# Side-chain swaps in a minibinder against a Bacteroidota phosphatidylinositol kinase

A helical proline, flanked by polar side chains and loops, marks this site on a phosphatidylinositol kinase from Bacteroidota. Every structure here is a prediction, and every effect on binding is computed from those structures rather than measured.

Target: MRKAIVYCHDTEAGLLEESTPGRGYTFTYDKQYMMDRTHDPVSLTMPFREEPYQSGYLFPVFTNMLPEGANRKIVCRSWRLDEKDFFGLLLKIATHDTIGAITVKEVES

Starting 70-residue minibinder: MTQEELVKILEEIFEPYFKKNWPKYEKEWKEFLKDYGESPSTSYESDAFPYFKLRLFDKFLNKMWRKLKQ

Folding the sequences together gives this model.
Amino acid sequence: MRKAIVYCHDTEAGLLEESTPGRGYTFTYDKQYMMDRTHDPVSLTMPFREEPYQSGYLFPVFTNMLPEGANRKIVCRSWRLDEKDFFGLLLKIATHDTIGAITVKEVES
Amino acid sequence: MTQEELVKILEEIFEPYFKKNWPKYEKEWKEFLKDYGESPSTSYESDAFPYFKLRLFDKFLNKMWRKLKQ
Repeated sequence: MRKAIVYCHDTEAGLLEESTPGRGYTFTYDKQYMMDRTHDPVSLTMPFREEPYQSGYLFPVFTNMLPEGANRKIVCRSWRLDEKDFFGLLLKIATHDTIGAITVKEVES
Repeated sequence: MTQEELVKILEEIFEPYFKKNWPKYEKEWKEFLKDYGESPSTSYESDAFPYFKLRLFDKFLNKMWRKLKQ
């Protein structure tokens, strides 16, 4: 199981969890983040709610941040990542300045 | 306009646009299948096409949302 804290404009927005590599994903909004009405959801396809989101695929908001095609092959070769390990690729590329101002940090403990 | 109202409006725009431009998206769909393939798994993985379409809609929706906020 791998976990990452998801930030929106440097504010903790939620927790992304991978229960089964490449197969099981859960996203849970931070309660304080949702309570501030000036905050945006990470995607309009994932409105605020207390119940976790669950998907068999990495949520589109994160997958859409990743390089595609030839660029993905180059990036994955450089970092020795499996091209199908989207969560691993996300952890490498989403540490700073992204479209939509979303970043992630792996939970280390 | 609420975010929910915006989503509904943009979904109504996206659907005919997606259908009209399917020849372009079909090439992207075939590349997507190479990455995800047919894997033995749960029912979630039999939903590859719905997931592909959701990725396109998510990208479209949030791009328009950010433009409209400015």

The binder's second helix crosses that proline, Pro60, along with target Asn64 and the loop from Asp40 to Thr45. Its first helix reaches target Leu44, Arg72 and Phe86. Each mutant is made from the incumbent, the best binder so far.

## Tyr36Arg and Arg55Ile

With Tyr36Arg and Arg55Ile, predicted affinity rises, and both are kept. In helix 1, Arg36 still lies against target Phe86 but loses the tyrosine's contact with Tyr57. In helix 2, Ile55 covers target Pro60 and Thr63 as arginine did, giving up side-chain bonds to Asn64 and Glu68. A compact hydrophobe may suit this patch, though either swap could be responsible.

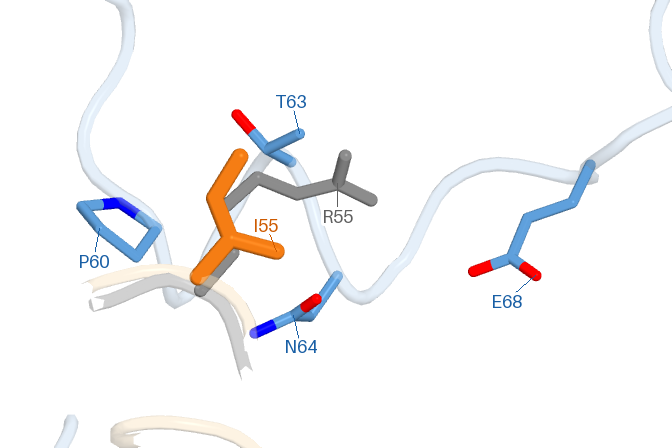
Arg55Ile beside target Pro60, Thr63, Asn64 and Glu68, with the old side chain gray, the new orange and the target blue. These views use one predicted model apiece and draw its polar contacts as dashes; the text goes by what most predictions agree on, which may be fewer bonds.

## Phe57Met and Asp58Asn

Phe57Met with Asp58Asn gives a far poorer predicted binder, which cannot be placed reliably. In the incumbent, Phe57 only grazes target Thr45, whereas Asp58, midway along helix 2, hydrogen-bonds to target Ser43, Thr45 and Asn64. Asparagine removes the charge and replaces an acceptor with a donor, plausibly upsetting that network.

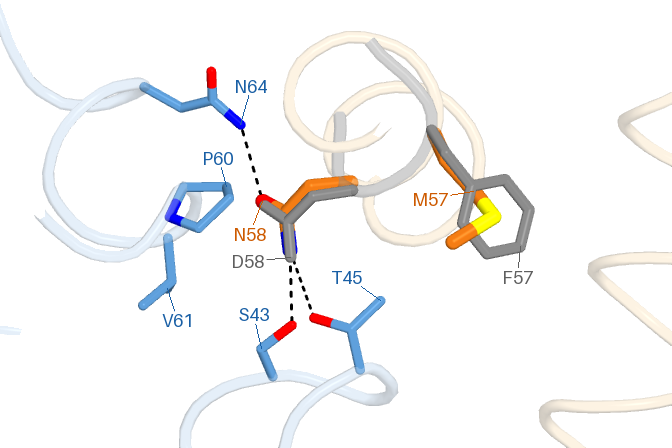
Asp58Asn and Phe57Met near target Ser43, Thr45, Pro60 and Asn64.

## Asp58Gln and Arg66Trp

Predicted affinity falls steeply with Asp58Gln and Arg66Trp, again leaving no trustworthy pose. Binder Arg66 had no lasting contact, so suspicion falls on glutamine, neutral and longer than aspartate, although the tryptophan cannot be cleared.

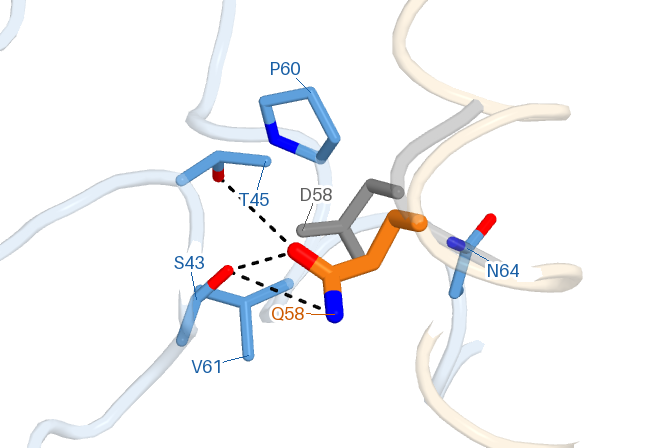
Asp58Gln with target Ser43, Thr45, Pro60 and Asn64.

## Pro16Ile and Lys59Arg

Pro16Ile and Lys59Arg strengthen the modelled interaction and join the incumbent. Arg59 retains lysine's salt bridge to target Glu68 and packing on Asn64, and adds a hydrogen bond to Asn64. Binder position 16 stays off the interface, but removing proline may steady helix 1. Elsewhere, binder Phe57 settles onto target Thr45, while binder Asp35 stops packing against target Arg72.

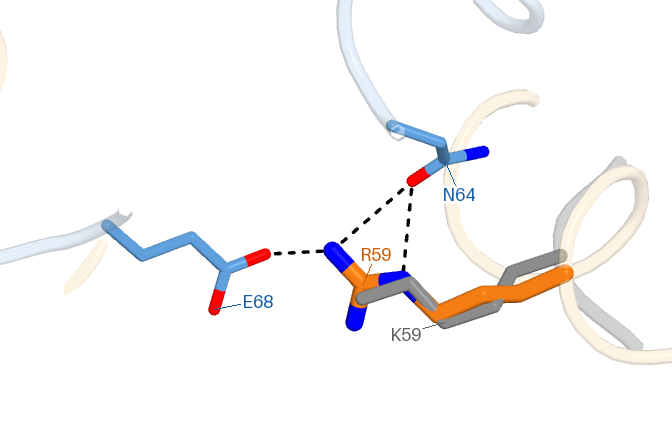
Lys59Arg beside target Asn64 and Glu68.

## Asp35Gln and Trp65Val

The mutant carrying Asp35Gln and Trp65Val underperforms badly in silico. Gln35 merely rests on target Arg72, without aspartate's salt bridge or backbone hydrogen bond. Late in helix 2, Trp65 covered target Asp40 and Leu44, whereas valine scarcely reaches Leu44. Binder Asp58 and Leu61 also lose target Thr45 and Leu44 respectively, suggesting a loosening along that loop.

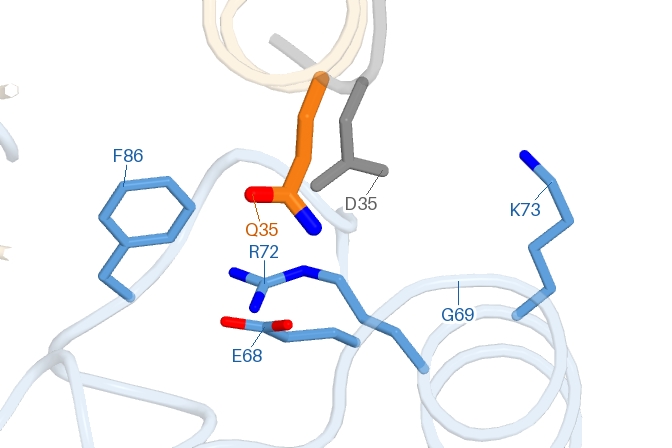
Asp35Gln near target Gly69, Arg72 and Phe86.

## Asp35Glu and Trp65Met

Asp35Glu with Trp65Met weakens the modelled interaction. Glu35 touches target Arg72 and bonds to the Gly69 backbone, but loses the salt bridge despite keeping its charge. Met65 holds target Leu44 but not Asp40. The links from binder Asp58 to target Thr45 and binder Lys69 to target Asp40 also go, so shape may matter as well as chemical class.

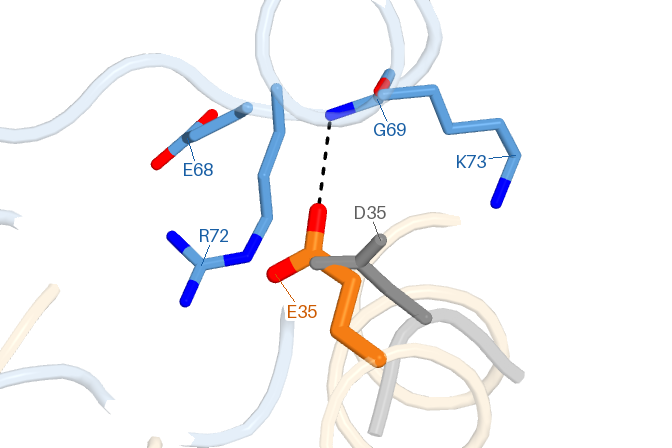
Asp35Glu near target Gly69 and Arg72.

## Tyr17Leu and Ala48Thr

Tyr17Leu and Ala48Thr make a better predicted binder, which becomes the incumbent. Early in helix 2, alanine only brushed target Tyr57, and threonine hydrogen-bonds to it. Neither residue at binder position 17 steadily meets the target, so any contribution there is presumably indirect.

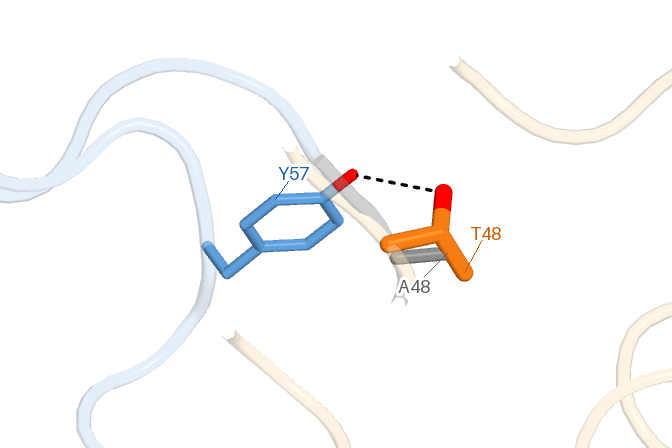
Ala48Thr beside target Tyr57.

## Ser43Pro and Thr48Ala

Predicted affinity holds about level with Ser43Pro and Thr48Ala, and the incumbent stays. Position 43, in the binder's loop, remains off the interface. Ala48 now bonds to target Tyr57 through backbone, and binder Asp35 gains a bond to target Gly69. This casts doubt on any need for threonine's hydroxyl.

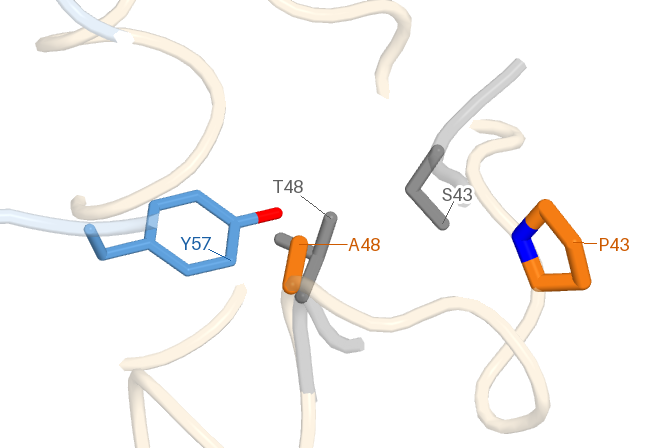
Thr48Ala and Ser43Pro with target Tyr57.

## Gln3Arg and Glu28Arg

Gln3Arg and Glu28Arg leave the modelled interaction much the same and are dropped. Arg3 keeps glutamine's contact with target Leu44, adding Pro41 packing, an Asp40 salt bridge and a bond to the His39 backbone. Binder position 28 stays out of contact. The extra contacts bring no evident gain.

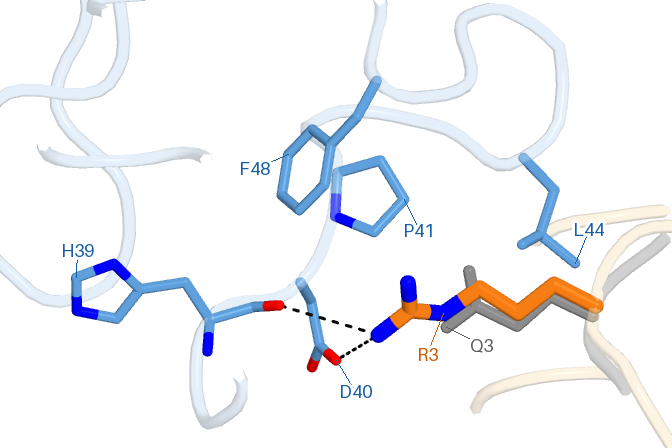
Gln3Arg near target His39, Asp40, Pro41 and Leu44.

## Lys30Asn and Lys69Arg

With Lys30Asn and Lys69Arg, the mutant roughly ties the incumbent in silico and is set aside. Binder position 30 has no steady partner, and either basic residue at 69 pairs with target Asp40.

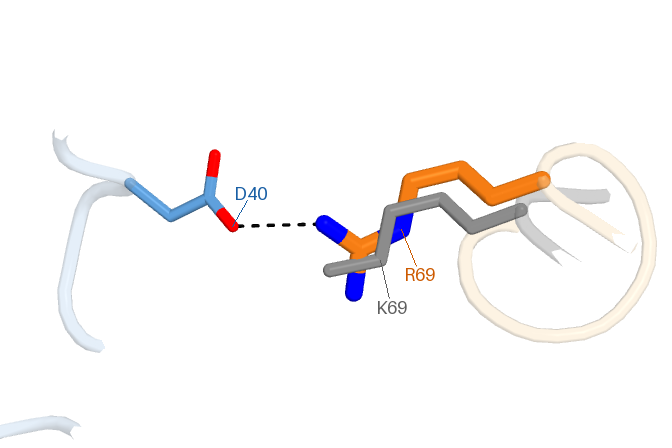
Lys69Arg beside target Asp40.

## Arg36Leu and Leu61Lys

Arg36Leu and Leu61Lys make the modelled interaction much weaker. Leu36 keeps the contact with target Phe86. Lys61 still meets target Leu44 and adds Ser43 and Thr45, but brings charge to a hydrophobic contact, probably at a desolvation cost. Binder Leu54 and Phe57 lose their packing, and binder Asp35 trades its backbone bond with target Arg72 for simple contact.

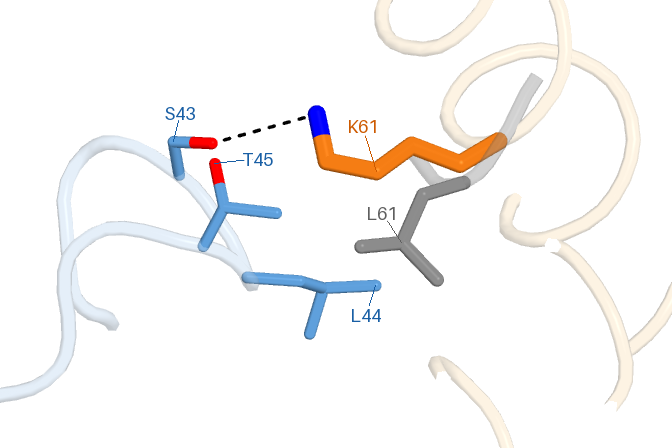
Leu61Lys against target Ser43, Leu44 and Thr45.

## Asp47Pro and Phe57Leu

Asp47Pro with Phe57Leu hardly moves predicted affinity, and neither is retained. Binder position 47 skims target Tyr57 either way. Leu57 gives up phenylalanine's contact with target Thr45, which therefore looks dispensable.

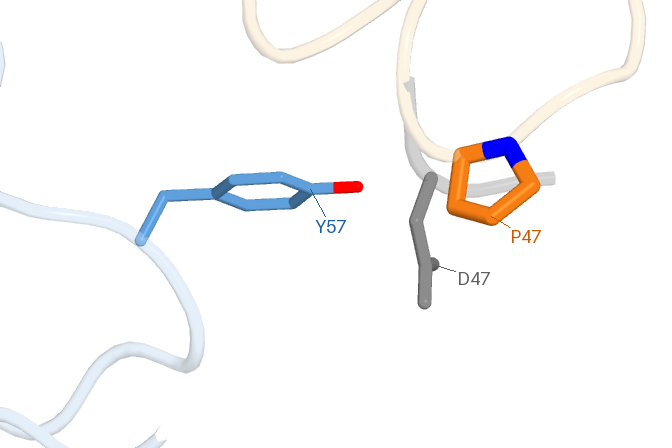
Asp47Pro near target Tyr57.

## Leu54Asp and Trp65Tyr

Leu54Asp and Trp65Tyr yield a poorer predicted binder. Leucine lay against target Pro60, a nonpolar ring that aspartate hardly touches. Tyr65 keeps target Leu44 but loses Asp40 and Pro41, while binder Asn62 stops packing against target Ser43. Lost coverage at either position could explain the decline.

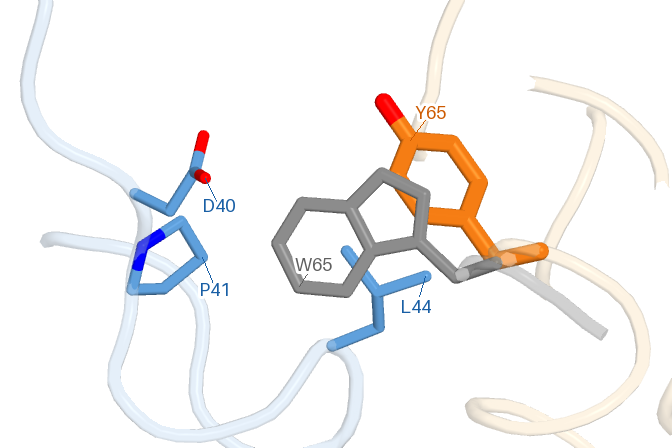
Trp65Tyr with target Asp40, Pro41 and Leu44.

## Leu54Trp and Asp58Leu

With Leu54Trp and Asp58Leu, predicted affinity plunges, and no dependable complex emerges. Leucine's side chain cannot make the hydrogen bonds of binder Asp58, and tryptophan may crowd target Pro60 where binder Leu54 fitted.

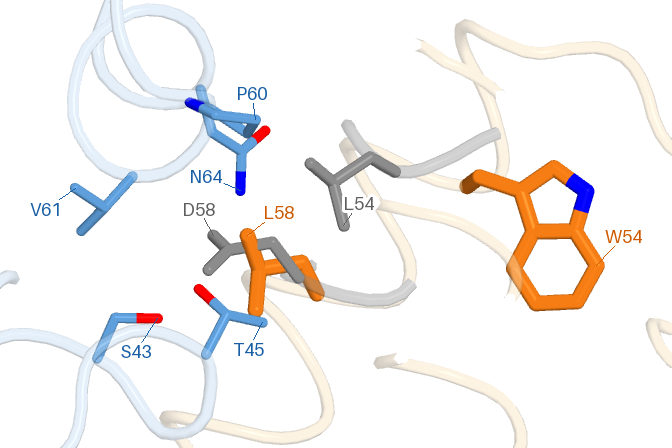
Asp58Leu and Leu54Trp near target Ser43, Thr45, Pro60 and Asn64.

## Ile55Arg and Arg59Lys

Ile55Arg and Arg59Lys, both returns to starting residues, underperform in silico. Arg55 regains its bonds to target Asn64 and Glu68, while Lys59 loses the hydrogen bond to target Asn64. This supports the binder's Ile55 and Arg59 as a pair without separating their effects.

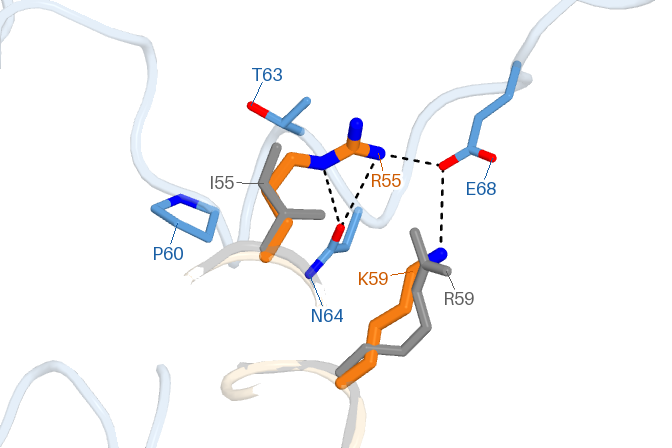
Ile55Arg and Arg59Lys beside target Pro60, Thr63, Asn64 and Glu68.

## Asp47Pro and Lys69Arg

Combining Asp47Pro and Lys69Arg leaves predicted affinity essentially unchanged, so the incumbent stands. As before, the glancing contact with target Tyr57 and the salt bridge to target Asp40 both survive.

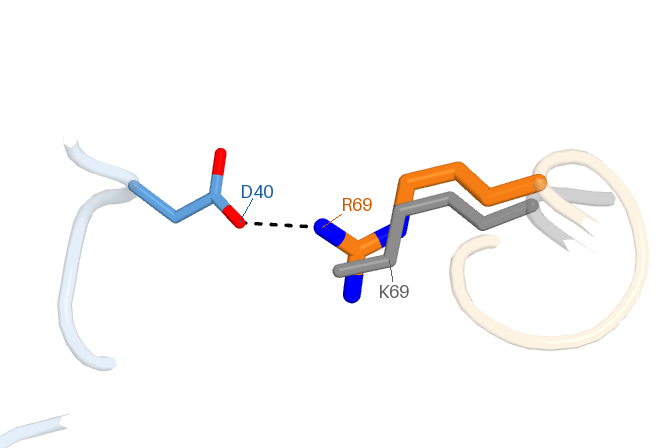
Lys69Arg with target Asp40.

## Gln3Ser and Arg36Met

The modelled interaction gets weaker with Gln3Ser and Arg36Met. The short serine no longer reaches target Leu44, while methionine keeps target Phe86 and adds Tyr57. Binder Asp35 exchanges its backbone bond with target Arg72 for packing and approaches target Glu83, where like charges may repel. Either swap could carry the cost.

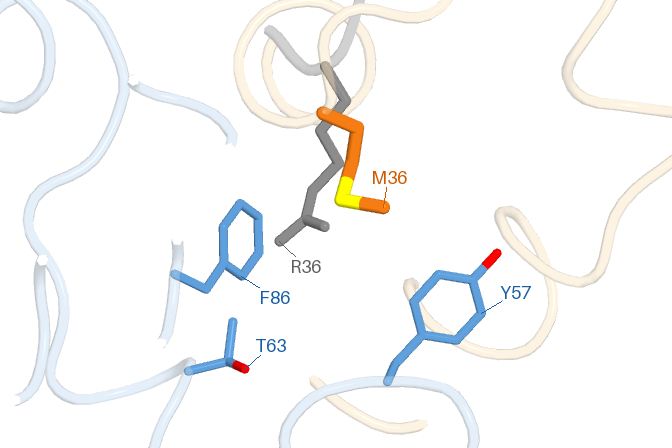
Arg36Met near target Tyr57, Thr63 and Phe86.

## The final design and what the target wants

The best design carries Pro16Ile, Tyr17Leu, Tyr36Arg, Ala48Thr, Arg55Ile and Lys59Arg. It is a far better predicted binder than the start, with a confidently modelled interface.

Final sequence: MTQEELVKILEEIFEILFKKNWPKYEKEWKEFLKDRGESPSTSYESDTFPYFKLILFDRFLNKMWRKLKQ

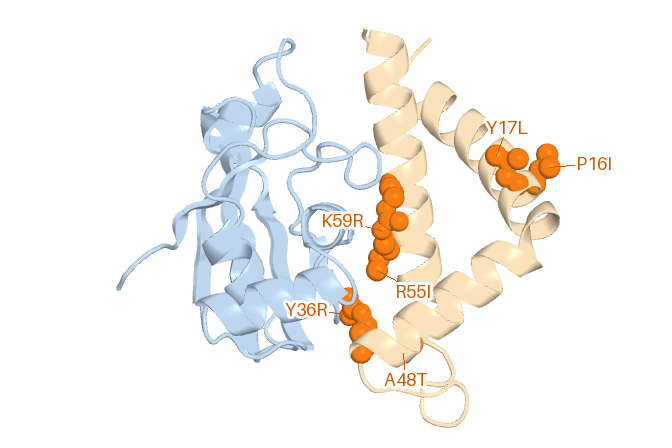
The whole final complex, with the target pale blue, the binder pale orange and the changed side chains as orange spheres.

The predictions favor a helix that presents Asp58 to target Ser43, Thr45 and Asn64. Every mutant replacing it loses a reliable pose, though each carries another swap too. Around it, they favor binder Tyr51, Leu54 and Ile55 as nonpolar cover for target Pro60, and binder Arg59 reaching target Asn64 and Glu68. Target Leu44 appears best served by the binder's hydrophobic Leu61 and broad Trp65. At the edges, the preferred arrangement pairs binder Asp35 with target Arg72, binder Arg36 with target Phe86, and lysine or arginine at binder position 69 with target Asp40.

The same paired swaps argue against neutral residues at binder position 58, charge at 54 or 61, smaller side chains at 65 and longer ones at 35. Extra peripheral contacts need not raise predicted affinity.